The site on this Clan AA aspartic protease from Pseudomonadota poses a problem of mixed chemistry. Its loops and strands set oily side chains beside charged ones, so a binder must cover the former without stranding the latter away from water or a partner.

Target sequence: MGLTYASIKLTNLFSRQSVQVSALVDTGATFMCVTEEIALQLGFDIGEVMQQMVTLADGHQRKVPKIAPVEIAFENRSYVTEAVVLDNEPLLGVIPLEAMDLMVDSRLQRLIVNPQHPNYPVGLAK

The starting design is an 81-residue minibinder that meets the site with two helices.

Starting sequence: MIVRADIQAKSEEQLESHQYYVRQLKKNKGLYGNIEYQVSEDGSRAYFVIEPDRENLEILLKYLRFLEVRPNFRVEVEIEN

In silico complex, binder last:
Amino acid sequence: MGLTYASIKLTNLFSRQSVQVSALVDTGATFMCVTEEIALQLGFDIGEVMQQMVTLADGHQRKVPKIAPVEIAFENRSYVTEAVVLDNEPLLGVIPLEAMDLMVDSRLQRLIVNPQHPNYPVGLAK
Amino acid sequence: MIVRADIQAKSEEQLESHQYYVRQLKKNKGLYGNIEYQVSEDGSRAYFVIEPDRENLEILLKYLRFLEVRPNFRVEVEIEN
Repeated sequence: MGLTYASIKLTNLFSRQSVQVSALVDTGATFMCVTEEIALQLGFDIGEVMQQMVTLADGHQRKVPKIAPVEIAFENRSYVTEAVVLDNEPLLGVIPLEAMDLMVDSRLQRLIVNPQHPNYPVGLAK
Repeated sequence: MIVRADIQAKSEEQLESHQYYVRQLKKNKGLYGNIEYQVSEDGSRAYFVIEPDRENLEILLKYLRFLEVRPNFRVEVEIEN
């Protein structure tokens, strides 16, 4: 089985509420994805948030809530970004993976910080 | 310490998201101390004067950096001791 999960800390930057989650590392997803329960635990009001158009796994497009600002932390890396609310398992998508310069160690099936750039992420313009 | 931030949306499309973030900052002002806030007549520019304590300064700077990396915001920050 080739699924990789990572333990990450999510923080609502303004309320300072945090939750530790196990997220599926998913290079097929663009965004950080959280469940409604996680968004509410973080203190977001999902009734008055921006919306994001996404393509679901069945190919249909749908507007879903978008919450921000959310800090994502893994080991010595962090990134403040937007997350979308889907009623699936949490997904760690391409935007945070690239921003934090994270990769999957294929031998151990674990998320790691890119060992060639231990101090700074590389490959992100900003 | 006083943080002065001048945040400018580059388009009307970006103005709505800017106003959303301003509302979030105001709802959480108890965490950031006293906040003065002005919006330009057309709503495209907001000026903040914030007196954060030390704990809140780090959070504020992370927020300002988050705004800075959005493609359609200009962010200018001045910090006075």

All structures and binding effects here come from computation, and none is a laboratory measurement. Residues belong to the binder unless marked as the target's.

## Candidate 1

Problem: What do K62R, Y63H, F66N and V69N, all in helix 2, do to the starting design?

Solution: Computed binding falls sharply, and no reliable pose emerges. Originally, Lys62 pairs with target Glu71, Tyr63 touches target Phe14, and Phe66 covers target Pro69, Val80, Thr81 and Glu82. A small, polar asparagine probably replaces that last ring poorly, though no swap is tested alone.

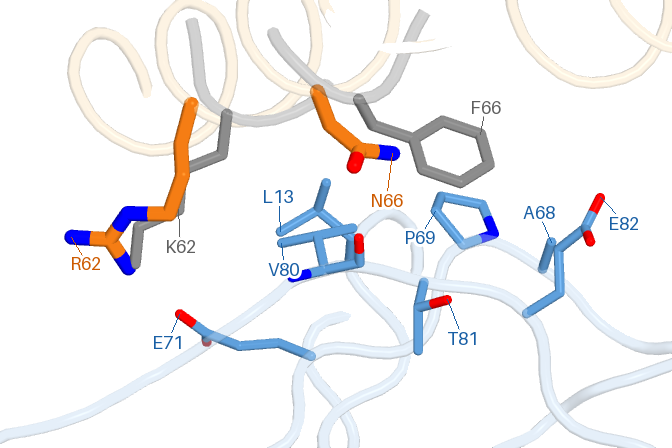
F66N and K62R are overlaid on the earlier pose near target Pro69, Glu71 and Val80, with old side chains gray, new ones orange and target residues blue. These views use one predicted model apiece and draw its polar contacts as dashes; some don't hold up in repeat predictions, and the text doesn't count them.

## Candidate 2

Problem: How does the start fare with Y21A, K27M, I59T and Y63F?

Solution: It ranks far worse. Ala21 loses the tyrosine's packing against target Met50 and Ala68 and its hydrogen bond to target Glu82. Thr59 keeps target Leu13 but loses target Arg16. These losses may outweigh the contact Phe63 adds with target Pro69.

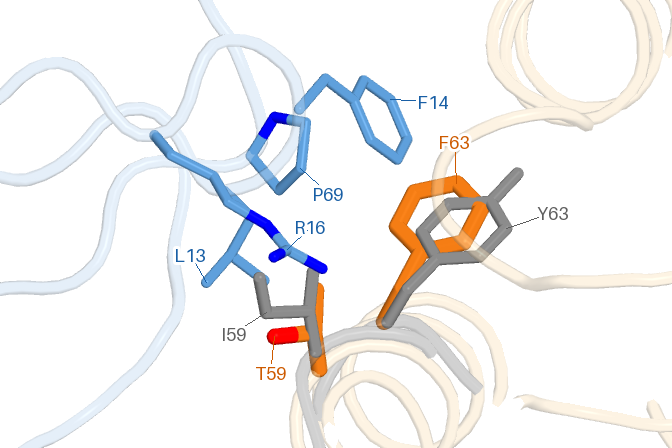
Y63F and I59T appear with target Leu13, Phe14, Arg16 and Pro69.

## Candidate 3

Problem: Do K27H, N28F and L31V in helix 1, with F66Y in helix 2, help or hurt?

Solution: They are expected to hurt badly, and the binder's placement becomes uncertain. Phenylalanine may crowd target Phe14 where Asn28 fits, or the hydroxyl of Tyr66 may be costly to bury.

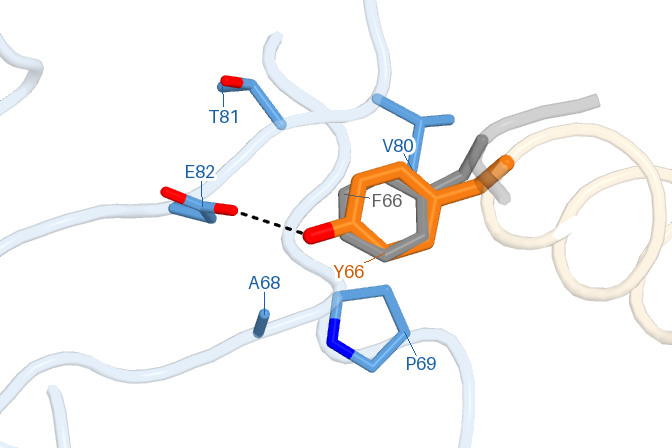
F66Y is shown beside target Pro69, Val80 and Glu82.

## Candidate 4

Problem: What follows from L31V, I59M, K62R and Y63T?

Solution: This is a much poorer predicted binder. Yet Arg62 keeps the salt bridge to target Glu71, Met59 keeps the isoleucine's partners, and Thr63 still touches target Phe14. Threonine's smaller surface may matter, as may the lost hydrogen bond between Tyr21 and target Glu82, but the contacts explain the drop only partly.

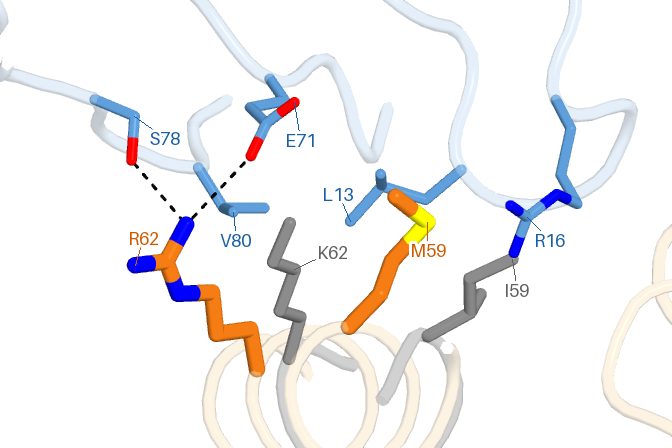
K62R and I59M appear with target Leu13, Arg16, Glu71 and Ser78.

## Candidate 5

Problem: Where does a design with Y32R, K62L, Y63R and E68D rank?

Solution: It ranks far worse than the start, with no dependable pose. Two rings that meet target Phe14 become charged side chains, and leucine cannot form a salt bridge with target Glu71. Both are plausible mismatches.

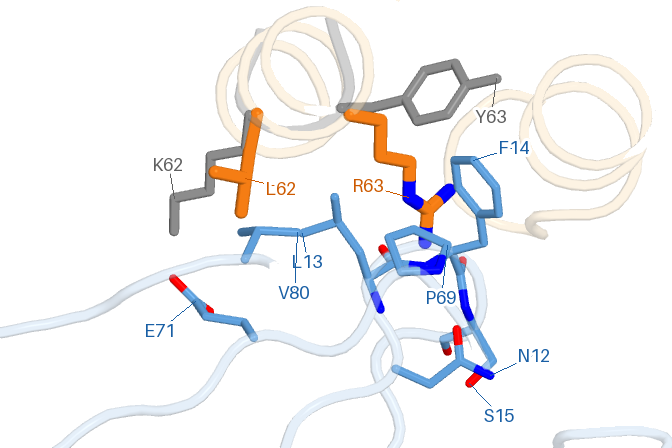
K62L and Y63R are overlaid on the earlier pose near target Leu13, Phe14 and Glu71.

## Candidate 6

Problem: What is the effect of Y21A, N28D and E55L?

Solution: The set is computed to be strongly unfavorable, and the pose is unresolved. Judging from the start, it removes a ring from target Met50, puts a charge beside target Phe14 and gives up the salt bridge from Glu55 to target Arg16.

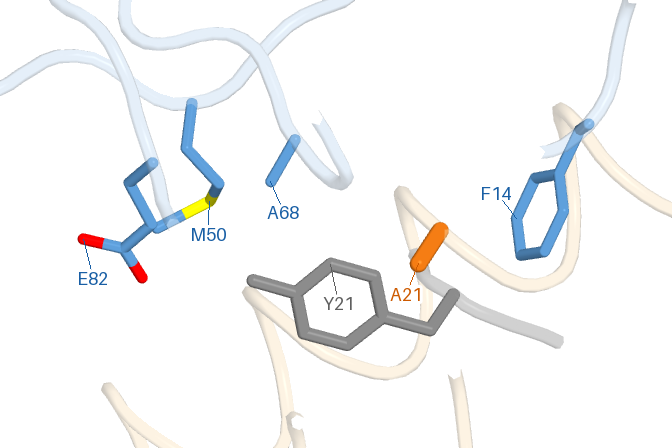
Y21A is drawn with target Phe14, Met50, Ala68 and Glu82.

## Candidate 7

Problem: Which way do L31F, I59P, F66V and E68F move computed binding?

Solution: It goes far down, and the binder cannot be placed reliably. Proline lacks a backbone hydrogen bond donor and may distort helix 2 where Ile59 meets target Leu13 and Arg16. Val66 also has less reach than phenylalanine.

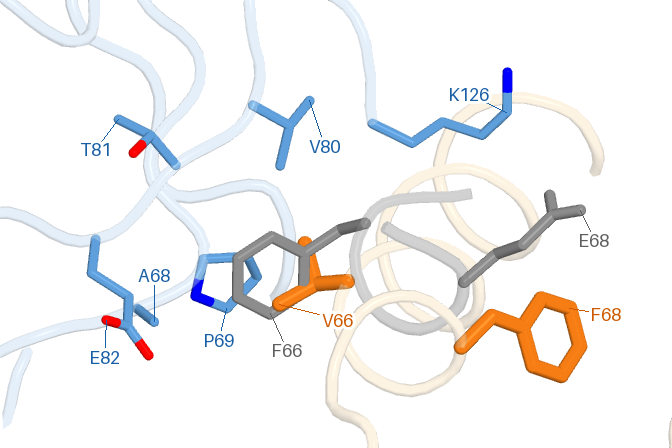
F66V and E68F appear with target Pro69, Val80, Glu82 and Lys126.

## Candidate 8

Problem: L25V, N28S, Y32F and F66V each shrink a side chain. What happens?

Solution: The candidate ranks far worse and has no settled pose. The first three swaps trim residues around target Phe14. Val66 remains oily, but probably cannot span the patch that the phenylalanine ring covers.

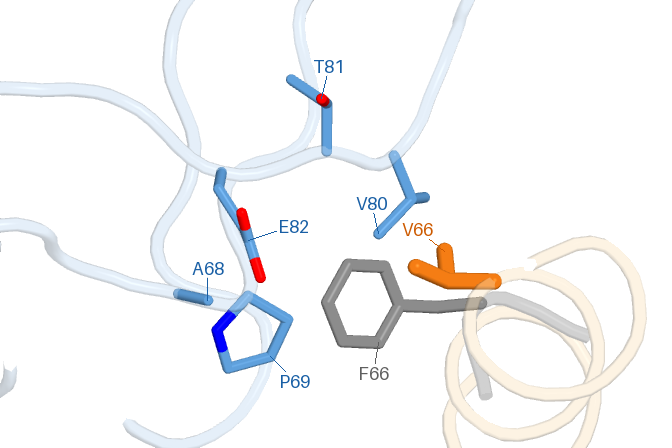
F66V is shown beside target Pro69, Val80 and Thr81.

## Candidate 9

Problem: What comes of N28Q in helix 1 and Q38E in strand 2?

Solution: Computed binding is about unchanged, so the start remains the best design so far. The longer Gln28 keeps target Phe14 and also reaches target Ser15. Position 38 makes no lasting target contact in either form.

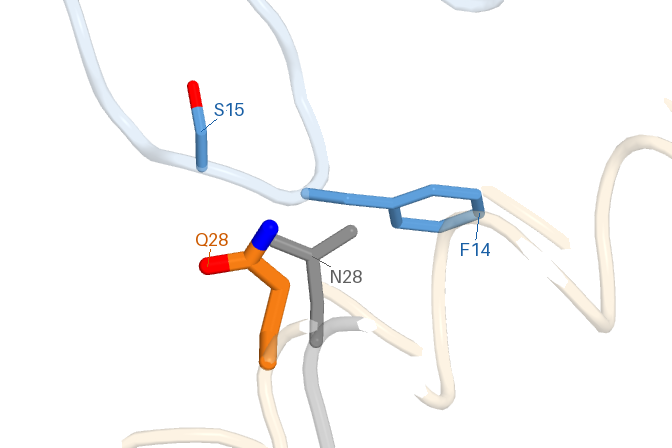
N28Q appears with target Phe14 and Ser15.

## Candidate 10

Problem: How does a design with S17L, Y20H, I59E and K62W compare with the start?

Solution: It is a far poorer predicted binder, of uncertain placement. Tyr20 originally lies against target Val49 and Met50, and Ile59 against target Leu13, oily partners that more polar replacements may suit less well. Trp62 also cannot balance the charge of target Glu71.

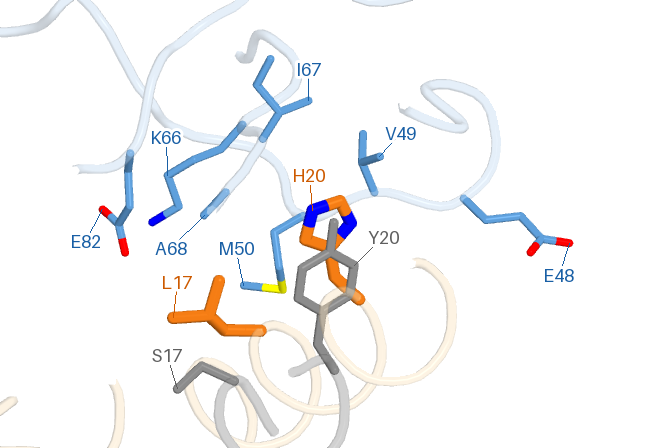
Y20H and S17L are drawn with target Glu48, Val49 and Met50.

## Candidate 11

Problem: What do Y20W, N28Q and Y32F, all in helix 1, do together?

Solution: The candidate ranks better and becomes the best design so far. Trp20 keeps target Val49 and Met50, while Gln28 and Phe32 keep target Phe14. Hydrogen bonds from Tyr32 to the target Leu13 backbone and from Asn56 to target Arg16 disappear, as does Tyr21's contact with target Ala68. However, Ile59 now reaches target Phe14 and Tyr63 reaches target Leu13, so fuller packing around this loop may repay the losses.

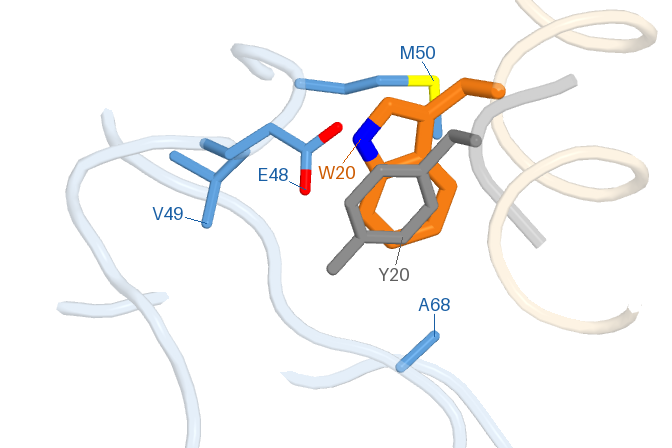
Y20W is shown with target Val49, Met50 and Ala68.

## Candidate 12

Problem: What happens when E16L and Y21E are added to helix 1 of candidate 11?

Solution: Computed binding goes up, and both swaps carry forward. Leu16 gains contact with target Met50, while Trp20 leaves that residue for target Phe44 and a hydrogen bond to the target Asp45 backbone. Ser17 bonds to target Gln52. These gains may offset an apparent cost: Glu21 loses the hydrogen bond to target Glu82 and brings a like charge near it.

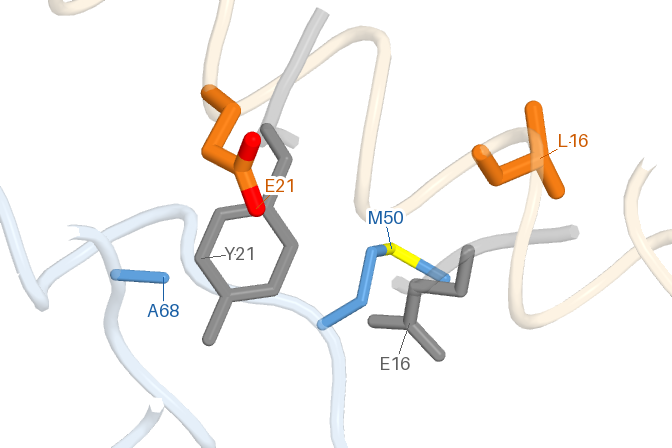
Y21E and E16L appear near target Met50 and Ala68, with the old binder overlaid on the new pose.

## Candidate 13

Problem: How does candidate 12 respond to E21M, Q28M, L31I and K62R?

Solution: The swaps are expected to hurt greatly, and no trustworthy pose remains. Gln28 and Leu31 had touched target Phe14, and Lys62 had paired with target Glu71. Altered shapes may disturb that fit, but the cause is unclear.

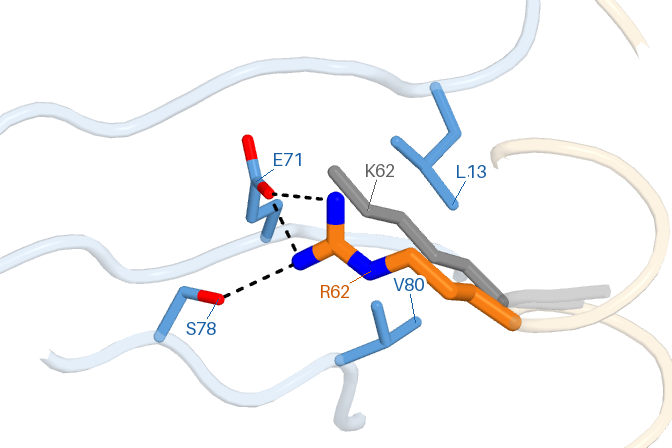
K62R is drawn with target Leu13, Glu71, Ser78 and Val80.

## Candidate 14

Problem: What if candidate 12 instead receives W20Y, E21Y, Q24L and R70V?

Solution: The result is a better predicted binder and becomes the best design so far. In a shifted pose, both tyrosines meet target Met50, which Leu16 leaves. Tyr21 restores the hydrogen bond to target Glu82, plausibly relieving repulsion. Val70 touches that glutamate without arginine's salt bridge, and positions 20 and 24 lose their bonds to the target Asp45 backbone. No single swap can take the credit.

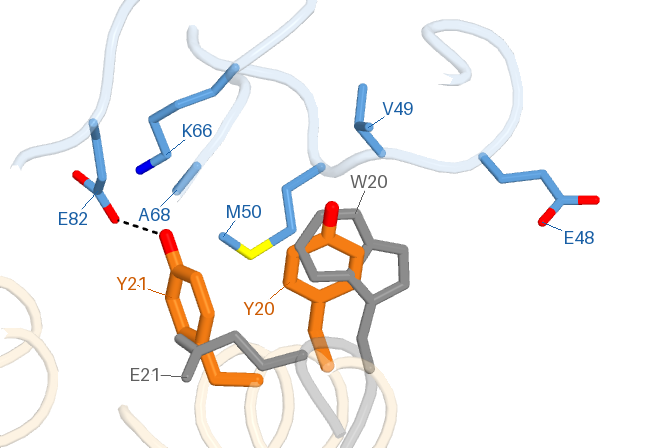
W20Y and E21Y appear near target Val49, Met50 and Glu82, with the old binder overlaid on the new pose.

## Candidate 15

Problem: What do L31K, K62R and Y63A do to candidate 14?

Solution: They are computed to be highly unfavorable. Lys31 gains a hydrogen bond to the target Phe14 backbone, and Arg62 retains the salt bridge to target Glu71. But Ala63 cannot reach target Pro69, and Ile59 loses target Phe14, suggesting that thinner packing is the cost.

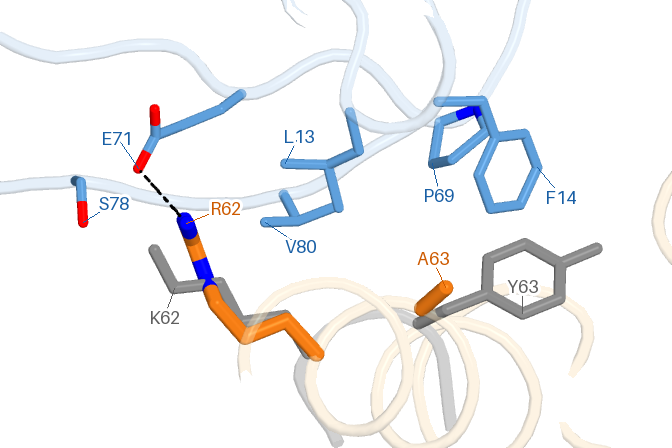
K62R and Y63A are shown with target Phe14, Pro69 and Glu71.

## Candidate 16

Problem: How does candidate 14 fare with R23K and K26A in helix 1, plus Y47L and I50M in strand 3?

Solution: It ranks about the same, and the swaps are not kept. None of these positions holds a steady contact with the target before or after, which probably explains the indifference.

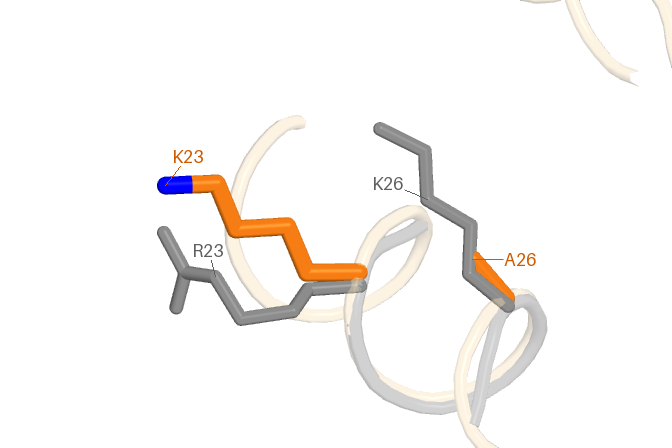
R23K and K26A appear with no target residue close enough to draw.

## What the predictions favor

Candidate 14 is the best overall and ranks far better than the start. Its net swaps are E16L, Q24L, N28Q, Y32F and R70V.

Final sequence: MIVRADIQAKSEEQLLSHQYYVRLLKKQKGLFGNIEYQVSEDGSRAYFVIEPDRENLEILLKYLRFLEVVPNFRVEVEIEN

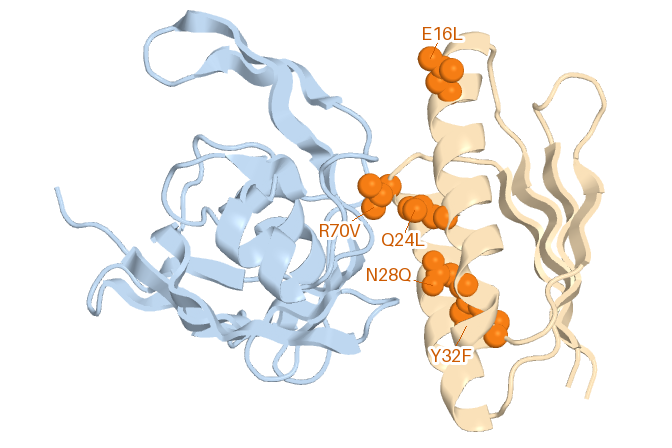
The final complex shows the target in pale blue and the binder in pale orange, with side chains that differ from the start as orange spheres.

The predictions favor broad, largely aromatic packing. Tyr20 and Tyr21 cover the region around target Met50, with Tyr21 also bonding to target Glu82. Phe66 spans target Ala68, Pro69 and Val80 through Glu82. Gln28, Leu31, Phe32, Ile59 and Tyr63 surround target Phe14. Opposite charges complete the fit: Glu55 with target Arg16, and Lys62 with target Glu71.

There is some latitude, since improved designs include tryptophan at 20, glutamate at 21 alongside Leu16, and valine at 70. By contrast, every candidate that alters Leu31, Ile59, Lys62, Tyr63 or Phe66 ranks far worse, although always with other swaps present. The safest reading is to keep oily side chains of the same shape at 31 and 59, lysine at 62 and the existing rings at 63 and 66, and to avoid alanine at 21, proline within helix 2, or small or charged replacements for that helix's contacting rings.